Side-chain edits to a nanobody against an actinomycete DUF2255 family protein

The starting design was a 120-residue nanobody, modelled with all three CDR loops and part of its framework against a DUF2255 family protein from Actinomycetes. All structures and outcomes described here were computed, not measured.

Target sequence: MKELAEQSEIVMWVRRAGGPWTGRPIWVVVTGGEAYVRAAFGARSAWYRVVRGGAQAAIQVGGEVFPARLEAVGDPELIDRVSGCYRAKYALSWPGPVESIVAPEIAVTTMRLRVETSSQAETASQVEIPELPA

Starting nanobody sequence: QVQLVESGGGLVQPGGSLRLSCAASGFTLSDYLVSWVRQAPGEGFEWVSSINGYGSTFDGDSAKGRFTTSRDDAKNTLYLQMSNLQPEDTGVYYCATYDLDGAPSPPQSWGQGTQVTVSS

Structure prediction before any mutation:
């Protein structure tokens, strides 16, 4: 959790059942001991659509890869708090992108990111995270 | 091939107006966050304004009340209408897209820029 709060970006991997893993850099914020992400392109974002349709997820922090779950956030008060965290973490360096990511049409894509432990990672379905792209 | 081409810069007197254009090819502008940024000589980049795929615009402090950002989807072209220009607006103006599907980090695509010079 501390590493997530300190990293500017992490790499998030997702896949549909039976499909290939795809990875991308993603902004992450931490508040109340939980991590949150948003789809910077809104609900039409490719990774967001994959996750909303039911997908496996994993995150890469540094050289380590962890299985993860993404859960939609519907609570408006929590969404507003997460927007505040984006401003606090990123606005000095990236004021334009931050104004976009906190816009109402983007804020509704807020997802809680939960890193799974090995006891939560049921069976072999989480075993084979692809190698990092060259 | 993805390209961004800025145009419309030039020399203008203080108080004058210019309209900058950014023509995009190889991708659809309205699918992305797109920004105008500028750089004065010897300075870092300054965010001017942005427009997202939903048409919402966001203005930096330097742009508020003077500049208007718009997009013509039929021409796949971004515009910056600048009015009441002042010498401190002098610089190279770039359009930039944030192509990353998750982190609107550093822009992935930039044009070559167009020079705006405000001088009497």
């Amino acid at each position: 959790m501390k590493e997530l709060a300190e990293q500017s970006e992490i790499v998030m991997w997702v896949r549909r059942a039976g499909g290939p893993w795809t990875g991308r850099p993603i902004w992450v914020v931490v508040t109340g001991g939980e991590a949150y992400v948003r789809a910077a392109f809104g609900a039409r974002s490719a990774w967001y659509r994959v996750v909303r349709g039911g997908a496996q997820a994993a995150i890469q922090v540094g050289g380590e890869v962890f299985p993860a779950r993404l859960e939609a956030v519907g609570d408006p008060e929590l969404i507003d708090r997460v927007s505040g965290c984006y401003r606090a973490k990123y606005a000095l360096s990236w004021p334009g992108p931050v104004e976009s990511i906190v816009a109402p049409e983007i804020a509704v894509t807020t997802m809680r990111l939960r890193v799974e432990t090995s006891s939560q990672a049921e069976t072999a379905s989480q075993v084979e995270i692809p190698e990092l792209p060259a | 091939q993805v390209q961004l081409v800025e145009s419309g810069g030039g020399l203008v007197q203080p108080g004058g107006s210019l309209r900058l254009s950014c023509a995009a090819s190889g991708f659809t502008l309205s699918d992305y966050l797109v920004s105008w940024v500028r750089q004065a000589p010897g300075e870092g980049f300054e965010w001017v304004s942005s427009i997202n795929g939903y048409g919402s615009t966001f203005d930096g402090d330097s742009a508020k009340g003077r500049f208007t950002t718009s997009r013509d989807d039929a021409k796949n072209t971004l515009y910056l209408q600048m009015s009441n220009l002042q010498p401190e607006d002098t610089g190279v103006y770039y359009c930039a897209t944030y192509d990353l599907d998750g982190a609107p980090s550093p822009p992935q695509s930039w044009g070559q820029g167009t020079q705006v010079t405000v001088s009497s």

With residues numbered sequentially along each chain, CDR1 met target Phe41, Arg44, Pro97 and Ser100. In CDR2, Asn52 and Ser56 hydrogen-bonded to target Glu105, while Phe58 lay against the helix carrying target Glu99 and Ser100. CDR3 reached the target's Pro25–Ile26 strand and nearby loops. Each trial edited the running best, initially this design, and was compared with it.

The first trial put glycine in place of Asn52, and predicted affinity worsened greatly. No reliable bound arrangement emerged. Glycine cannot supply the side-chain hydrogen bond to target Glu105, and it may also have loosened CDR2.

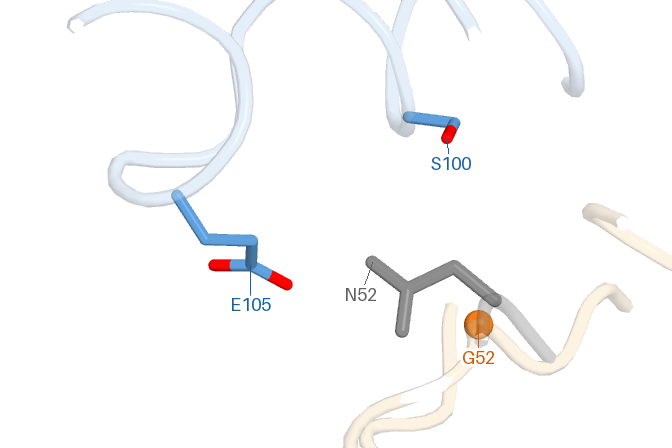
Glycine in place of Asn52, overlaid on the earlier pose near target Ser100 and Glu105, with the old side chain gray, the new residue orange and target residues blue. Only one of the repeated predictions is pictured each time, with dashes for its possible hydrogen bonds; the description keeps to bonds found in a majority of the models.

With tryptophan in place of Tyr98 and arginine in place of Asp99, the variant was predicted to be a much weaker binder. Tyr98 had rested against target Pro97, and Asp99 had grazed target Phe41. The variant could not be placed with confidence, so the effects of the larger ring and the reversed charge remained unresolved.

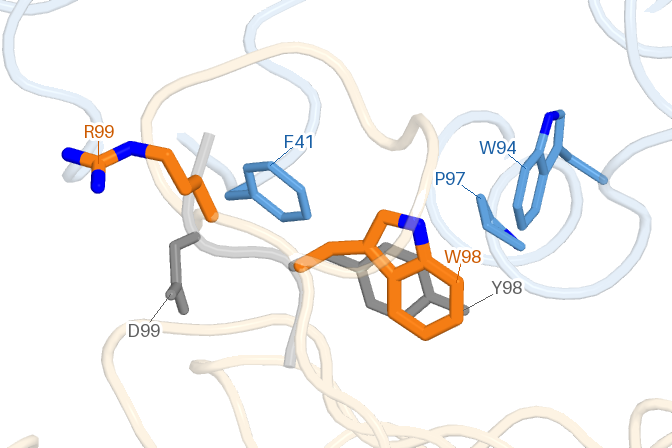
Tryptophan at 98 and arginine at 99, with target Phe41, Trp94 and Pro97.

Tryptophan in place of Tyr98, together with asparagine in place of Leu100, left predicted affinity about unchanged. The new ring still met target Pro97. Leu100 had only brushed target Phe41, and asparagine made similarly light contact over a wider patch. Binder Asp101 and Gly102 gained backbone hydrogen bonds to target Ala40 and Trp27, respectively, without net benefit, and the pair was not kept.

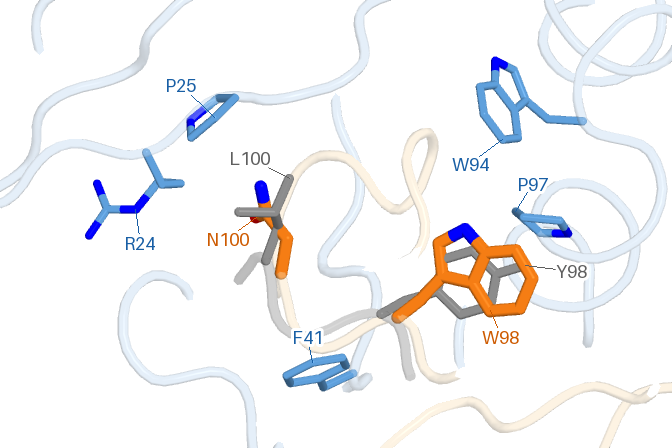
Tryptophan at 98 and asparagine at 100, with target Arg24, Pro25, Phe41, Trp94 and Pro97.

The next trial placed valine at Asp101 and methionine at Gly102. Predicted affinity fell sharply, and the binding mode became uncertain. Asp101 had hydrogen-bonded to target Ser45 and the backbone of target Ala46 and Trp47, which a valine side chain cannot do. Gly102 lay near target Pro25 and Trp27, possibly with no room for methionine. Either edit could have been responsible.

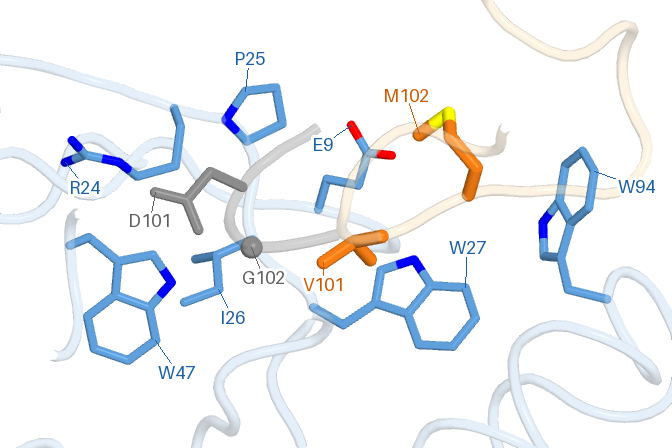
Valine at 101 and methionine at 102, overlaid on the earlier pose near target Pro25, Trp27 and Trp47.

The variant with lysine in place of Pro106 was predicted to bind about as well as the running best. Proline had skimmed target Glu9 and Trp94. Lysine stayed marginally in contact with Glu9 but formed no salt bridge, despite the opposite charges. The starting design was retained.

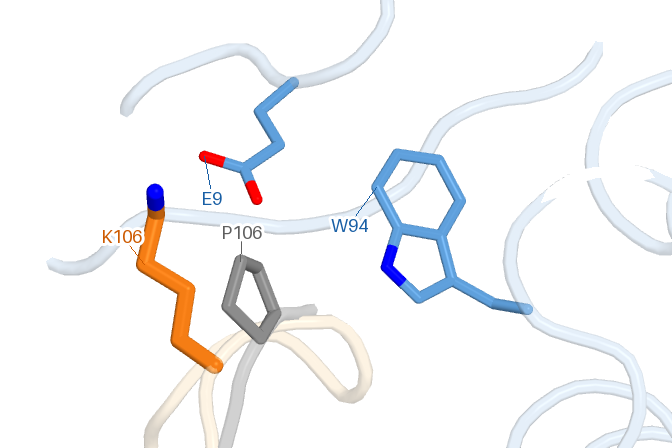
Lysine in place of Pro106, with target Glu9 and Trp94.

Tryptophan in place of Phe58 greatly lowered predicted affinity. Phenylalanine had lain against target Glu99, Ser100 and Ala103, whereas the variant had no dependable pose. The larger double ring may not have fitted against this surface.

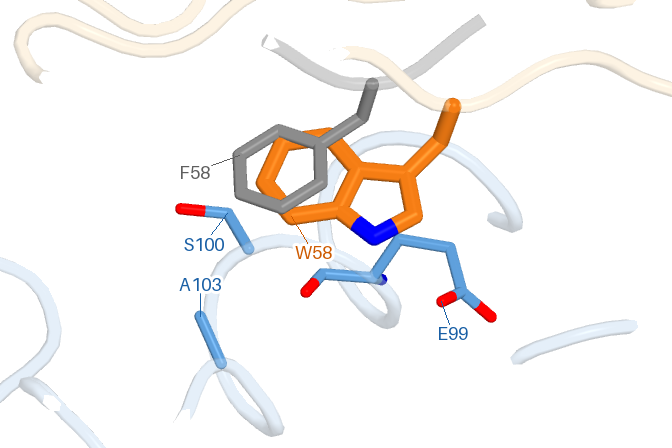
Tryptophan in place of Phe58, with target Glu99, Ser100 and Ala103.

Asparagine was then tried in place of Leu100, along with lysine in place of Pro106, and predicted affinity improved. Asn100 hydrogen-bonded to the backbone of target Pro25, giving a polar role to a position where leucine had made little contact. Lys106 only grazed target Trp94. Binder Asp101 gained a backbone hydrogen bond to target Ala40, and binder Tyr54 met target Arg44. Lysine alone had been neutral, which pointed to asparagine or the combination, although asparagine was never tested alone. Both edits entered the running best.

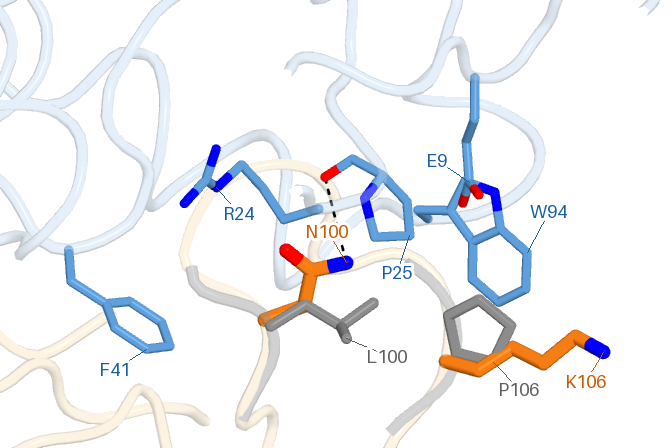
Asparagine at 100 and lysine at 106, with target Glu9, Arg24, Pro25, Phe41 and Trp94.

As a variant of this running best, methionine in place of Phe58 was a weaker predicted binder. It still reached target Glu99 and Ser100 but lost target Ala103, and binder Gly53 and Tyr54 lost their contacts with target Arg44. Taken with the tryptophan result, this suggested that a single flat ring suited the site better than a flexible chain or a bulkier ring.

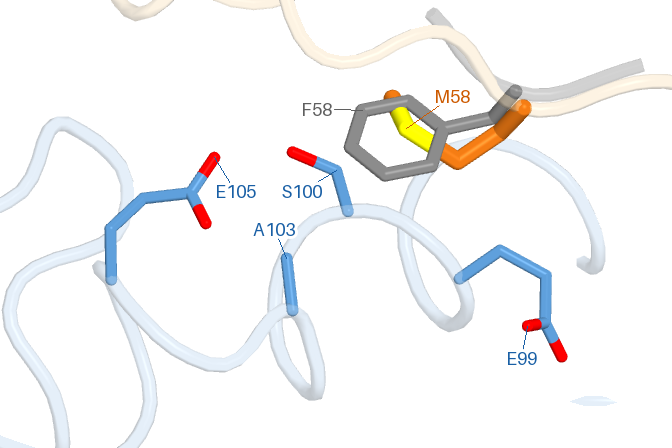
Methionine in place of Phe58, with target Glu99, Ser100, Ala103 and Glu105.

Asparagine in place of Ser56 lowered predicted affinity. The serine's hydrogen bond to target Glu105 gave way to faint contact with that residue and target Ala103. Binder Asn52 also lost its bond to Glu105, and binder Gly53 and Tyr54 parted from target Arg44. Although asparagine can donate hydrogen bonds, its extra length appeared to disturb the arrangement of CDR2.

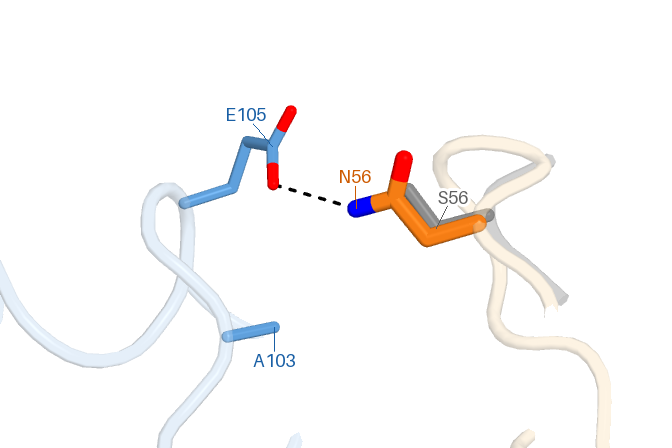
Asparagine in place of Ser56, with target Ala103 and Glu105.

Leucine in place of Tyr98 was combined with valine in place of Pro104. Predicted affinity worsened greatly, and no convincing complex was obtained. Both original residues had contacted target Pro97, and Pro104 had also nestled against target Trp27 and Ala40. Loss of the aromatic ring, of proline's restraint on the loop, or of both could have accounted for this.

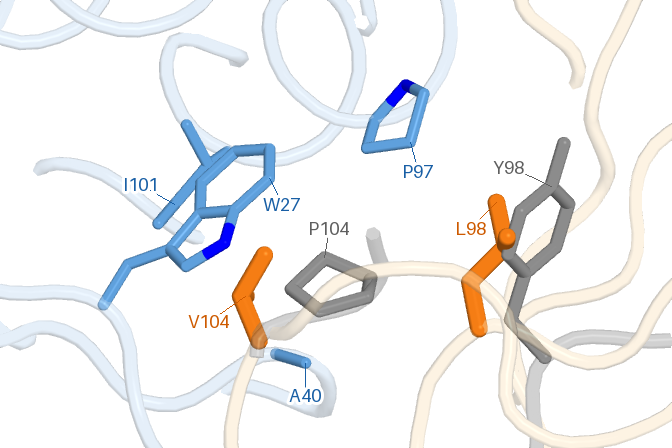
Leucine at 98 and valine at 104, with target Trp27, Ala40, Pro97 and Ile101.

The variant carrying tryptophan in place of Leu33 was expected to bind far more weakly. Leucine had sat against target Ser100, and the variant's placement was unreliable. A much larger side chain here plausibly held CDR1 away from the target helix.

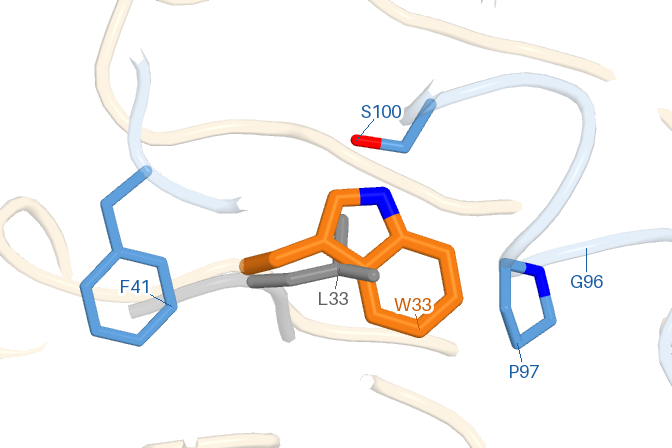
Tryptophan in place of Leu33, with target Phe41, Gly96, Pro97 and Ser100.

Arginine in place of Leu33, with lysine in place of Tyr98, sharply reduced predicted affinity. The original residues had met target Ser100 and Pro97, respectively, and the variant yielded no trustworthy pose. Long, charged side chains probably suited this uncharged patch poorly, although their individual effects could not be separated.

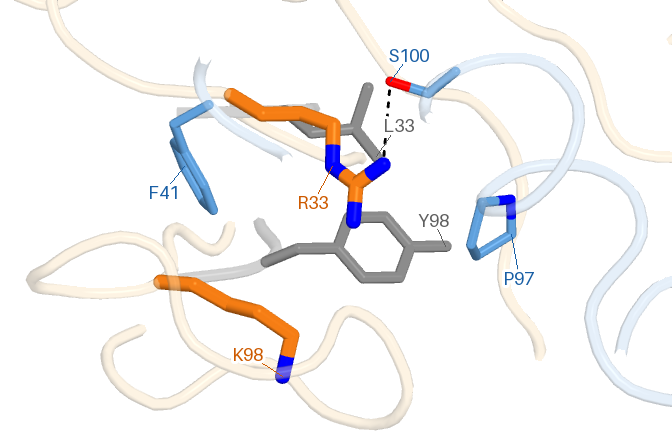
Arginine at 33 and lysine at 98, with target Phe41, Pro97 and Ser100.

Threonine was tried in place of Ser105, and predicted affinity declined. Like serine, it hydrogen-bonded to target Glu9 and lay against target Trp27 and Trp94. Elsewhere, binder Asp101 lost contacts with target Ala40, Phe41 and Ser45 while gaining bonds to target Arg24 and Trp47, and binder Asp31 formed a salt bridge with target Arg44. The added methyl group may have shifted CDR3, but these mixed changes did not clearly explain the decline.

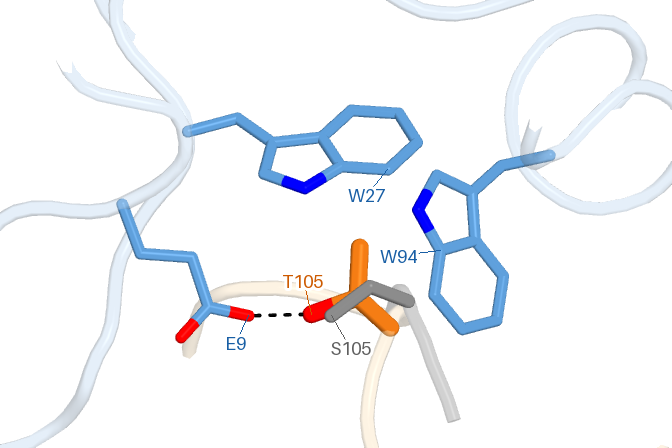
Threonine in place of Ser105, with target Glu9, Trp27 and Trp94.

With tryptophan in place of Pro104 and phenylalanine in place of Lys106, the variant was a far weaker predicted binder. Trp104 kept the proline's partners and added target Phe41, Ser100 and Ile101, while Phe106 met target Trp94 more fully than lysine had. The broader contact did not explain the result, which may instead have reflected crowding or the loss of proline's rigidity.

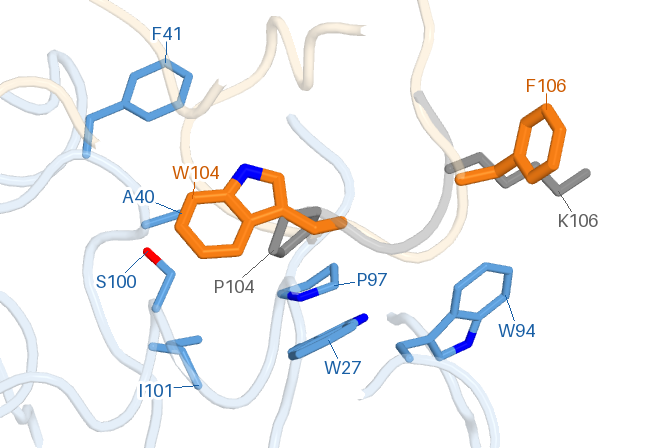
Tryptophan at 104 and phenylalanine at 106, with target Trp27, Phe41, Trp94, Pro97, Ser100 and Ile101.

Tryptophan in place of Tyr98, now as a single edit, raised predicted affinity. It kept target Pro97 and extended to target Phe41 and Trp94, and framework Val37 and Phe45 also closed against Trp94. Binder Tyr54 exchanged target Arg44 for Ile106, while binder Tyr32 lost target Phe41 and binder Trp47 lost target Glu99. The larger ring appeared to complete a hydrophobic cluster that it had not formed in the earlier pairing with Asn100. The edit was carried forward.

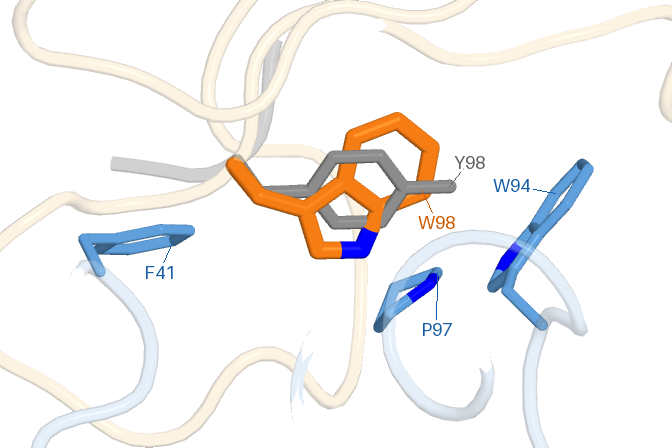
Tryptophan in place of Tyr98, with target Phe41, Trp94 and Pro97.

Arginine was then placed at Asp99, and predicted affinity improved. Like aspartate, it only brushed target Phe41, so any benefit was probably indirect. Binder Tyr32 regained Phe41, and binder Asn52 hydrogen-bonded to target Ser100. Binder Asp101 recovered its backbone bond to target Ala40 but lost bonds to target Arg24 and Trp47, and binder Asn100 drew away from Phe41. The edit was kept. Trp98 and Arg99 had been strongly unfavorable together in the starting design, so their effect seemed to depend on Asn100, Lys106 or both.

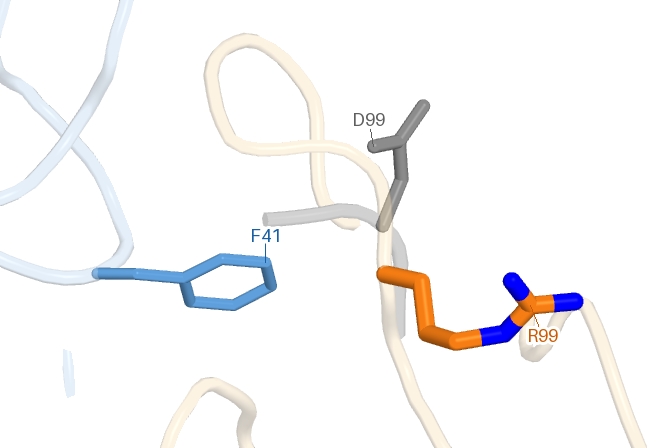
Arginine in place of Asp99, with target Phe41.

The best design overall carried Trp98, Arg99, Asn100 and Lys106. It had a confidently modelled interface and was predicted to bind far better than the starting design.

Final nanobody sequence: QVQLVESGGGLVQPGGSLRLSCAASGFTLSDYLVSWVRQAPGEGFEWVSSINGYGSTFDGDSAKGRFTTSRDDAKNTLYLQMSNLQPEDTGVYYCATWRNDGAPSKPQSWGQGTQVTVSS

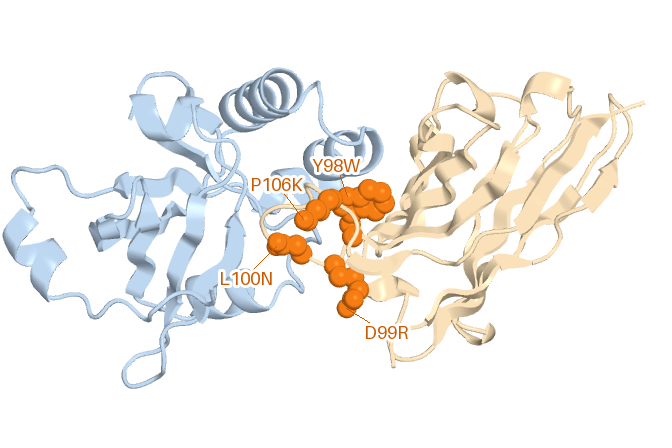
The final complex, with the target pale blue, the binder pale orange and side chains that differ from the start shown as orange spheres.

For this target, the predictions favored hydrophobic cover for its Phe41, Trp94 and Pro97, supplied by binder Trp98 with Leu33 and the framework. They favored compact hydrogen-bond donors, binder Asn52 and Ser56, at target Glu105, a single aromatic ring at binder position 58, and serine at binder position 105 facing target Glu9. Binder Asp101, Gly102 and Pro104 seemed best preserved for polar bonding and close fit, although they were changed only in paired edits. Arg99, Asn100 and Lys106 were favored in combination despite little direct contact in the final model.

The predictions argued against extra bulk at binder positions 33, 56, 58 and 105, against removing the side chain at 52, and against charging 33 and 98 together. Added contacts alone did not ensure better predicted binding, and the value of a CDR3 edit depended on its neighbours.